# Side-chain replacements in a minibinder against thioredoxin

The target was thioredoxin from Bacilli.

Target sequence: MVKEITDATFEQETSEGLVLTDFWATWCGPCRMVAPVLEEIQEERGEALKIVKMDVDENPETPGSFGVMSIPTLLIKKDGEVVETIIGYRPKEELDEVINKYV

Starting binder sequence: NRGEQAFADFAERGLQLPVALAGRGDPRWRAAWARLRERMRREYADFFEPEEFERQLDFMQRQGERLAQ

Computed backbone of the complex, before any changes:
Amino acid sequence: MVKEITDATFEQETSEGLVLTDFWATWCGPCRMVAPVLEEIQEERGEALKIVKMDVDENPETPGSFGVMSIPTLLIKKDGEVVETIIGYRPKEELDEVINKYV
Amino acid sequence: NRGEQAFADFAERGLQLPVALAGRGDPRWRAAWARLRERMRREYADFFEPEEFERQLDFMQRQGERLAQ
Repeated sequence: MVKEITDATFEQETSEGLVLTDFWATWCGPCRMVAPVLEEIQEERGEALKIVKMDVDENPETPGSFGVMSIPTLLIKKDGEVVETIIGYRPKEELDEVINKYV
Repeated sequence: NRGEQAFADFAERGLQLPVALAGRGDPRWRAAWARLRERMRREYADFFEPEEFERQLDFMQRQGERLAQ
């Protein structure tokens, strides 16, 4: 289950391991399309990958600090360092290819 | 969604200038942003629900304004 996080918890939730953050909002149709893909990936990857999500309307600080300009945007951190930024909807196969670079 | 992919590809290329200007506090980012918004409306509005498209553009502008602070 992809965990919802906030500006207050982002650093704690994403500072260790391989973490993918989904920046989304309720008005974003493509965000709703990517959500089930991320749930599937989370289930398949187990402890090798942590997927979290953040509502950008409720949490303005974190998207701003990473220069997020459109949603969905997927931010991948490995041990606290940003290694990928994926802008827009991508099918599962493309997301798997990117994730595999860092596992 | 085909329109979403085209939007994402265009945004990635088009955001470089206004984001760079905003990141260094250059007030010209607003004009650069306005030009990008107009191009995006001309090129991509037909691929999205009108209200969702405008919310994406509003979000982009909000992010640029935060970088200019």

Every structure and binding effect described here was computed rather than measured.

## 1. Lysine in place of Arg55

The starting design served as the first reference, and its Arg55, in helix 3, lay against target Trp27. In this binder, lysine at that position was predicted to leave binding about the same. Lysine also met Trp27, suggesting that the contact did not require arginine's guanidinium group. The reference was unchanged.

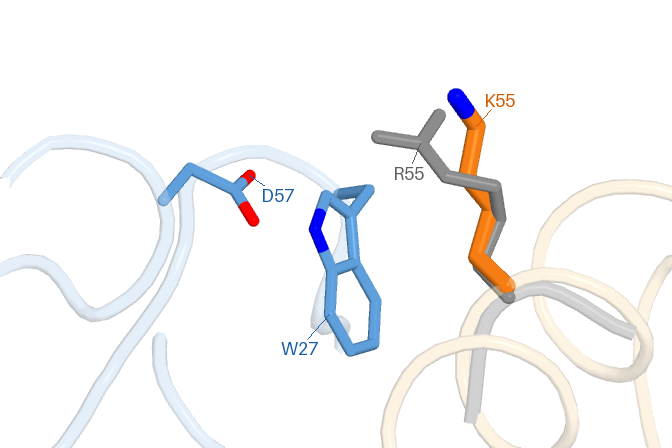
Lysine in place of binder Arg55 near target Trp27 and Asp57, with the old side chain gray, the new one orange and target residues blue. The close-ups each come from a single predicted structure, whose polar contacts are dashed; the text counts only contacts that most of the models share.

## 2. Lysine in place of Arg55 and aspartate in place of Phe59

This variant paired the same lysine with aspartate at position 59, where the binder's phenylalanine had touched target Trp27, Val56, Val68, Met69, Ser70 and Ile71. Predicted binding with the pair worsened, and neither was kept. No reliable bound arrangement emerged. Since lysine alone had been neutral, the likely cause was aspartate, which would bring a charge to a largely nonpolar surface.

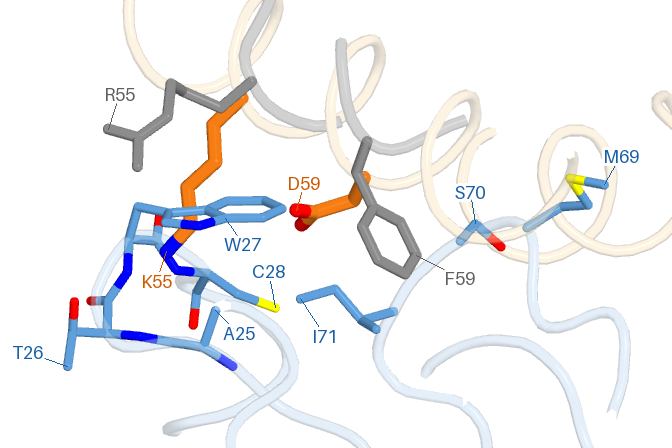
Aspartate and lysine in place of binder Phe59 and Arg55, overlaid on the earlier pose near target Trp27, Met69, Ser70 and Ile71.

## 3. Arginine in place of Gly23 and tyrosine in place of Phe59

Binder Gly23, in helix 1, had no persistent target contact, whereas Phe59 occupied the patch around target Trp27 and Met69. The computed consequence of the two replacements was a gain in complex formation, and this variant became the reference.

Arg23 only grazed target Gly67, while Tyr59 lay against target Trp27, Val56, Met69 and Ser70. Elsewhere, binder Asp9 gained a salt bridge to target Arg90, and binder Glu12 and Gln56 reached target Ile87 and Ser70, respectively. Binder Gln63 lost its contacts with target Pro63 and Val68, as did binder Arg66 with target Pro60. Tyrosine was the more central residue, but neither replacement was examined alone.

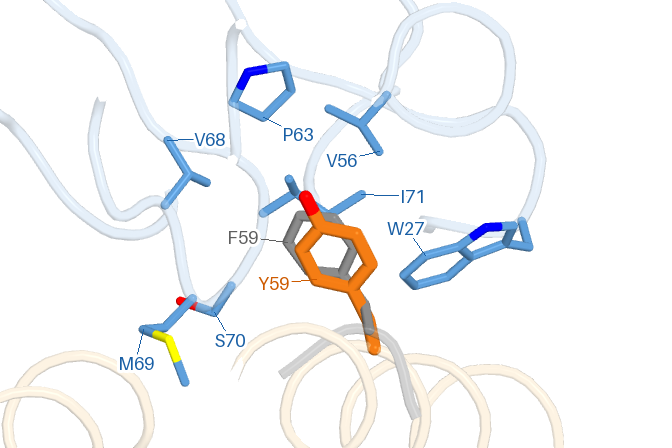
Tyrosine in place of binder Phe59, among target residues including Trp27, Val56, Met69 and Ser70.

## 4. Alanine in place of Arg55

Alanine cut the binder's long side chain beside target Trp27 down to a methyl group. If tested, this variant would be expected to fall behind the reference, and it was set aside. Ala55 still touched Trp27, so the contacts did not explain the loss.

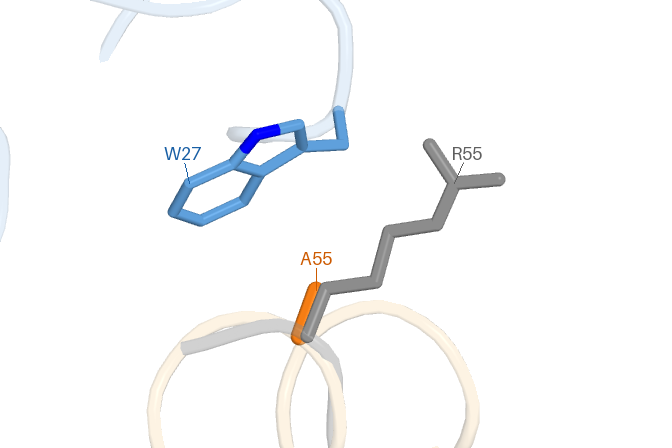
Alanine in place of binder Arg55, beside target Trp27.

## 5. Isoleucine in place of Glu4

Glu4, early in the binder's helix 1, rested on target Pro30. In this binder, isoleucine there greatly boosted predicted binding and was carried forward. Ile4 kept the Pro30 contact and added target Met33, while binder Ala8 reached target Gly88 and binder Glu12 formed a salt bridge with target Arg90. A branched hydrocarbon probably suited the nonpolar proline and methionine better than a carboxylate, which is costly to withdraw from water.

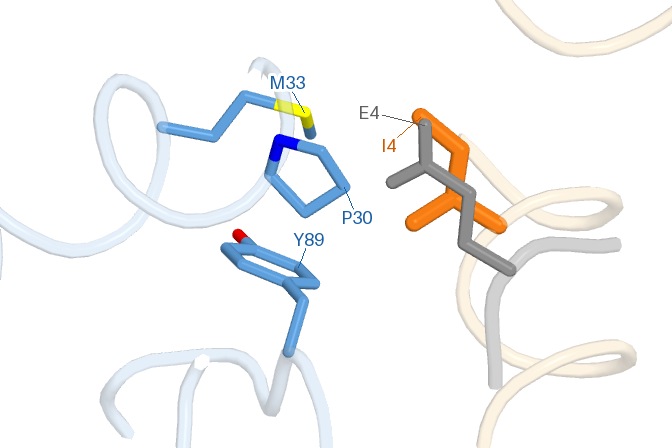
Isoleucine in place of binder Glu4, with target Pro30, Met33 and Tyr89.

## 6. Alanine in place of Arg55, alongside Ile4

Binder Arg55, still against target Trp27, was again replaced by alanine, now with Ile4 present. Modelled binding with this replacement improved, making it the new reference. Ala55 retained the Trp27 contact, although the newly acquired contacts of binder Ala8 and Glu12 disappeared. These changes did not account for the gain, but the contrast with variant 4 suggested that a replacement's effect could depend on the rest of the binder.

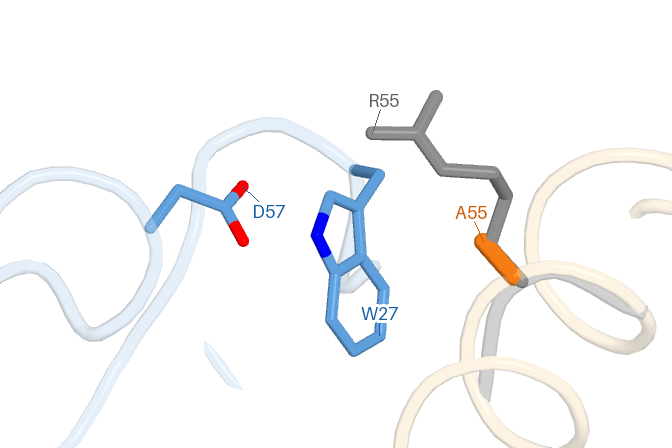
Alanine in place of binder Arg55, with target Trp27 and Asp57.

## 7. Isoleucine in place of Val19

Binder Val19, in helix 1, touched target Met69. For complex formation, the predicted result of isoleucine was a loss, so valine stayed. Ile19 still met Met69, and binder Ala8 and Glu12 regained their contacts with target Gly88 and Arg90. The extra carbon may have fitted less comfortably, though the contacts showed no clear cause.

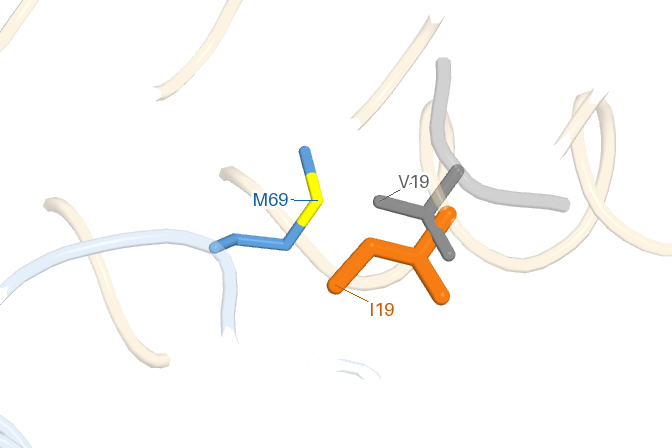
Isoleucine in place of binder Val19, beside target Met69.

## 8. Glycine in place of Asn1

Asn1, in the loop at the binder's amino terminus, lay against target Met33. In a test, the glycine variant would be expected to come out level with the reference, which was retained. Gly1 made no lasting contact with the target, implying that the asparagine contact contributed little.

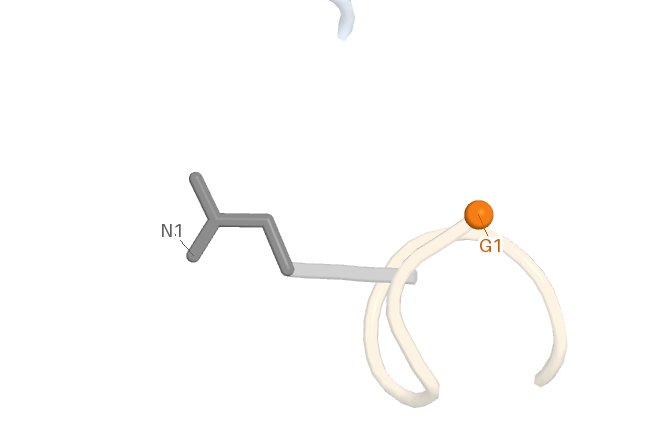
Glycine in place of binder Asn1, with the old binder overlaid on the new pose and no target residue near enough to draw.

## 9. Methionine in place of Tyr59

Binder Tyr59 presented its ring to target Trp27, Val56, Met69 and Ser70. In this binder, methionine sharply reduced predicted binding and was not adopted. The variant could not be placed on the target with confidence. Nonpolar character alone was apparently insufficient, perhaps because a flexible chain could not supply the broad, rigid face of a ring.

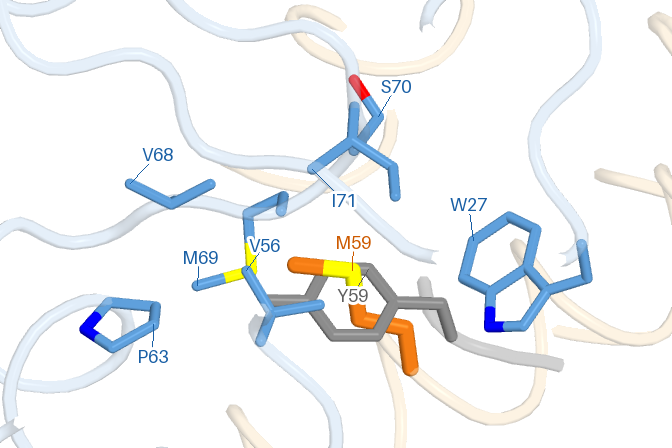
Methionine in place of binder Tyr59, with target residues including Trp27, Val56, Met69 and Ser70.

## 10. Phenylalanine in place of Leu15

Leu15, in the binder's helix 1, was another neighbour of target Met69. Computed binding with phenylalanine worsened markedly, and leucine remained. Phe15 touched target Ser70 as well as Met69, but the wider reach brought no benefit. The larger, flat side chain was probably a poor match for the available space.

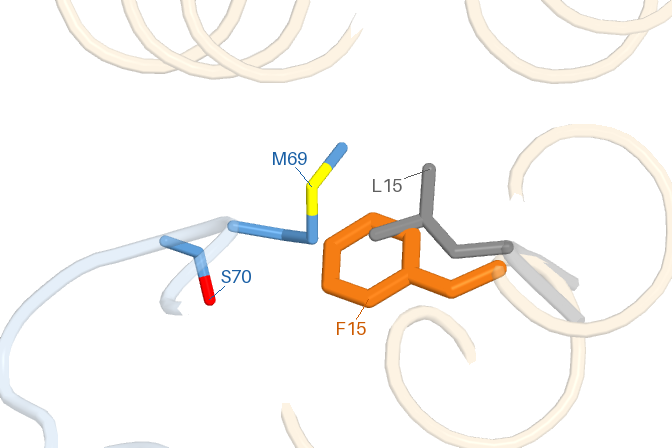
Phenylalanine in place of binder Leu15, beside target Met69 and Ser70.

## 11. Leucine in place of Glu12

Binder Glu12, in helix 1, rested against target Ile87. The modelled effect of leucine on complex formation was a large loss, and glutamate was kept. Leu12 still touched Ile87, so the contacts left the result unexplained. One possibility was the loss of a favourable negative charge near target Arg90, which Glu12 had paired with in some earlier variants.

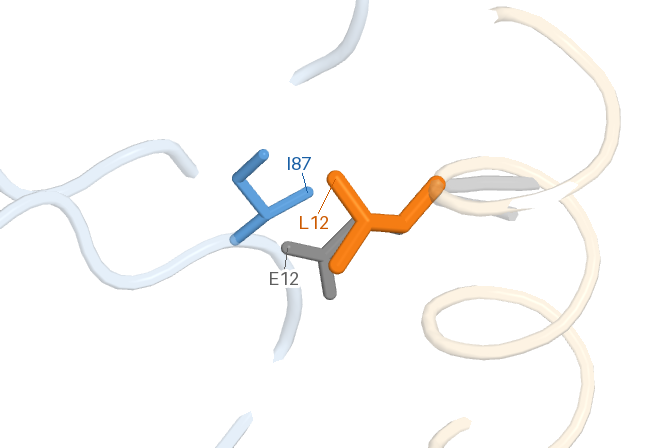
Leucine in place of binder Glu12, beside target Ile87.

## 12. Leucine in place of Gly64

Gly64, in the binder's helix 3, made only glancing contact with target Met69. If tested, the leucine variant would be expected to finish ahead, and it became the reference. Leu64 settled against Met69, while binder Gln63 lost its hydrogen bond to the backbone of target Val68. Added nonpolar contact, possibly helped by leucine's greater tendency to form a helix, seemed to outweigh that loss.

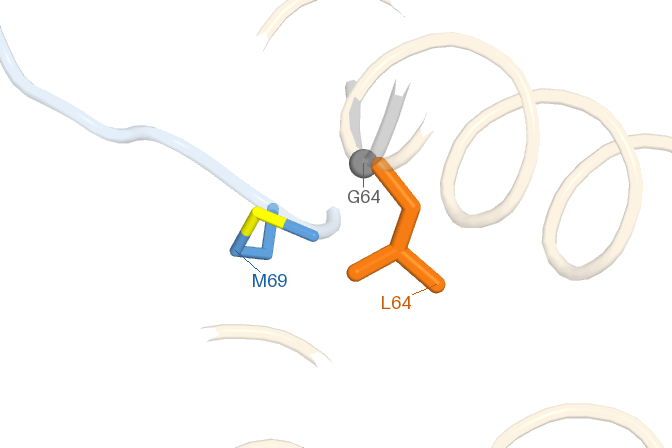
Leucine in place of binder Gly64, beside target Met69.

## 13. Glutamate in place of Asp9

Binder Asp9, in helix 1, formed a salt bridge with target Arg90. In this binder, the longer glutamate did not appreciably alter predicted binding, and the reference stood. Glu9 had no stable target partner, and binder Asn1 lost contact with target Tyr89. The salt bridge therefore appeared dispensable, as ion pairs exposed to water often are.

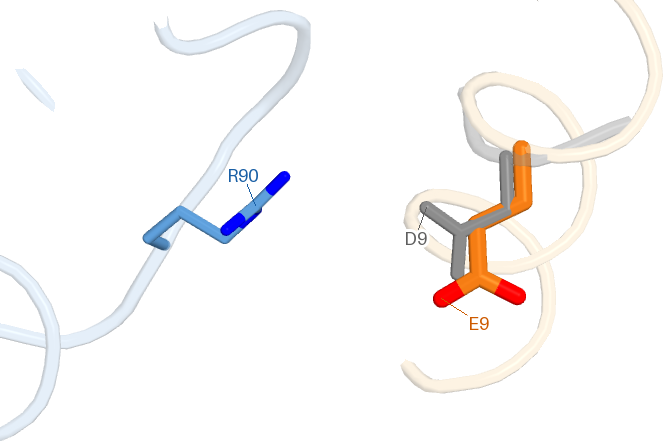
Glutamate in place of binder Asp9, near target Arg90.

## 14. Aspartate in place of Gln63

Binder Gln63, in helix 3, lay against target Met69. Predicted binding with aspartate worsened greatly, so glutamine was retained. The modelling yielded no dependable complex. In the starting design, Gln63 had hydrogen-bonded to the target backbone at Pro63 and Val68, and a short, charged side chain probably suited neither those backbone carbonyls nor the nonpolar methionine.

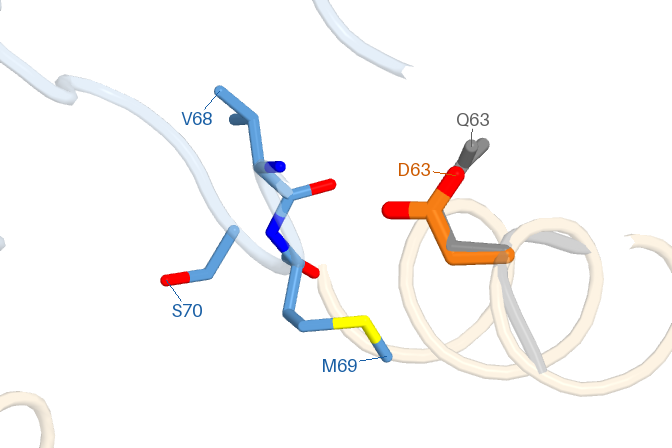
Aspartate in place of binder Gln63, overlaid on the earlier pose near target Val68, Met69 and Ser70.

## 15. Leucines in place of Gln56 and Arg66

In helix 3, binder Gln56 touched target Trp27, Ser70 and Ile71 and hydrogen-bonded to the Ile71 backbone, while binder Arg66 only brushed target Pro60. The two leucines brought a computed loss in complex formation and were not carried forward.

Leu56 kept only Trp27, and Leu66 had no consistent contact. Binder Leu67 met target Met69 as binder Leu15 left it, binder Ala8 reached target Gly88, and binder Tyr59 hydrogen-bonded to the backbone of target Val68. Losing the bond to Ile71 was a plausible cause, although the two replacements were not separated.

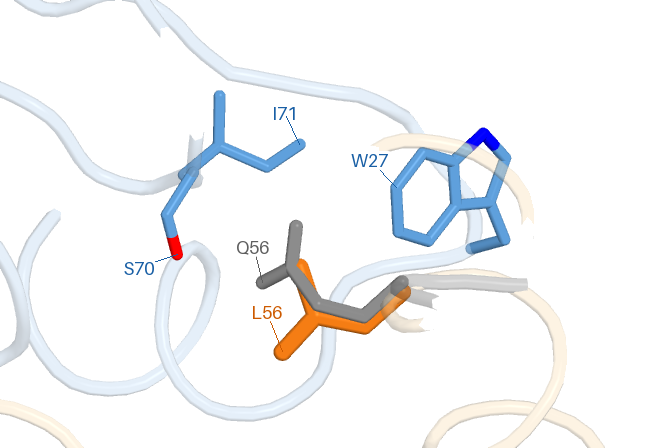
Leucine in place of binder Gln56, with target Trp27, Ser70 and Ile71.

## 16. Histidine in place of Tyr59

Histidine put a smaller ring where binder Tyr59 had met target Trp27, Val56, Met69 and Ser70. On testing, this variant would be expected to trail the reference, so tyrosine stayed. His59 kept Trp27 and Val56 and hydrogen-bonded to the backbone of target Val68, but lost Met69 and Ser70. The new bond apparently did not compensate for poorer coverage of the patch.

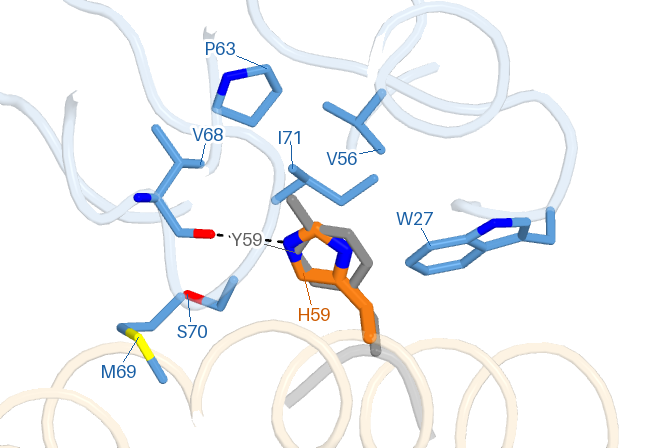
Histidine in place of binder Tyr59, with target residues including Trp27, Val56, Val68 and Met69.

## 17. Tryptophan in place of Tyr59

Tryptophan put a larger ring system where binder Tyr59 spanned the patch between target Trp27 and Met69. In this binder, it left predicted binding essentially unaltered, and the reference was kept. Trp59 preserved tyrosine's contacts and added target Val68 and Ile71, while binder Arg62 lost its salt bridge to target Asp57. These changes may have offset each other.

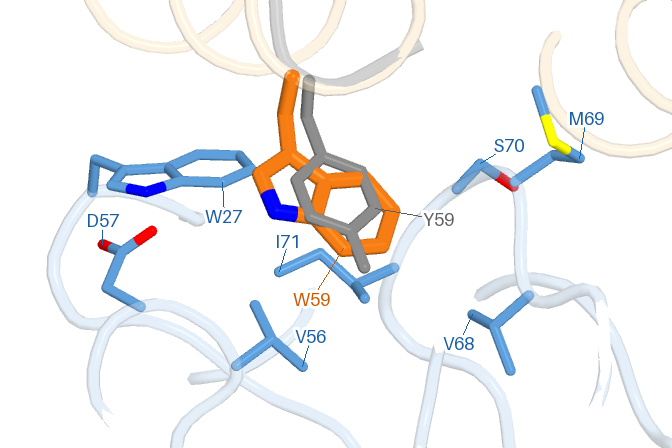
Tryptophan in place of binder Tyr59, with target residues including Trp27, Asp57, Val68, Met69 and Ile71.

## The final design and the target's preferences

Variant 12 was the best design overall, with a confidently modelled interface and far better predicted binding than the start. It carried the replacements Ile4, Arg23, Ala55, Tyr59 and Leu64.

Final binder sequence: NRGIQAFADFAERGLQLPVALARRGDPRWRAAWARLRERMRREYADFFEPEEFEAQLDYMQRQLERLAQ

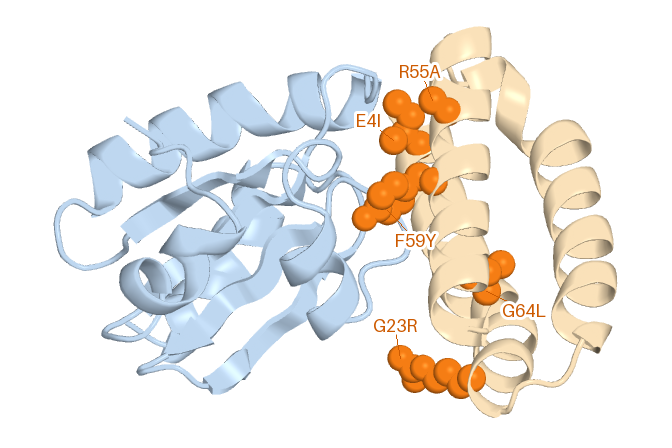
The whole final complex, with the target pale blue, the binder pale orange and side chains that differ from the start as orange spheres.

The predictions favoured a large aromatic ring at binder position 59, facing target Trp27, Val56 and Met69. Tyrosine and tryptophan served about equally, whereas histidine, methionine and probably aspartate were unfavourable. Around target Met69, they favoured aliphatic side chains of suitable size, namely binder Leu15, Val19 and Leu64, together with neutral Gln63. Enlarging position 15 or 19, or placing aspartate at 63, was costly.

Against target Pro30 and Met33, the predictions strongly preferred isoleucine to glutamate at binder position 4. Nonpolar replacements were not favoured everywhere, however: binder Glu12 was best retained, as probably was Gln56 with its hydrogen bond to the target backbone. Binder positions 1 and 9 tolerated the replacements tried, and alanine at 55 helped only once Ile4 was present.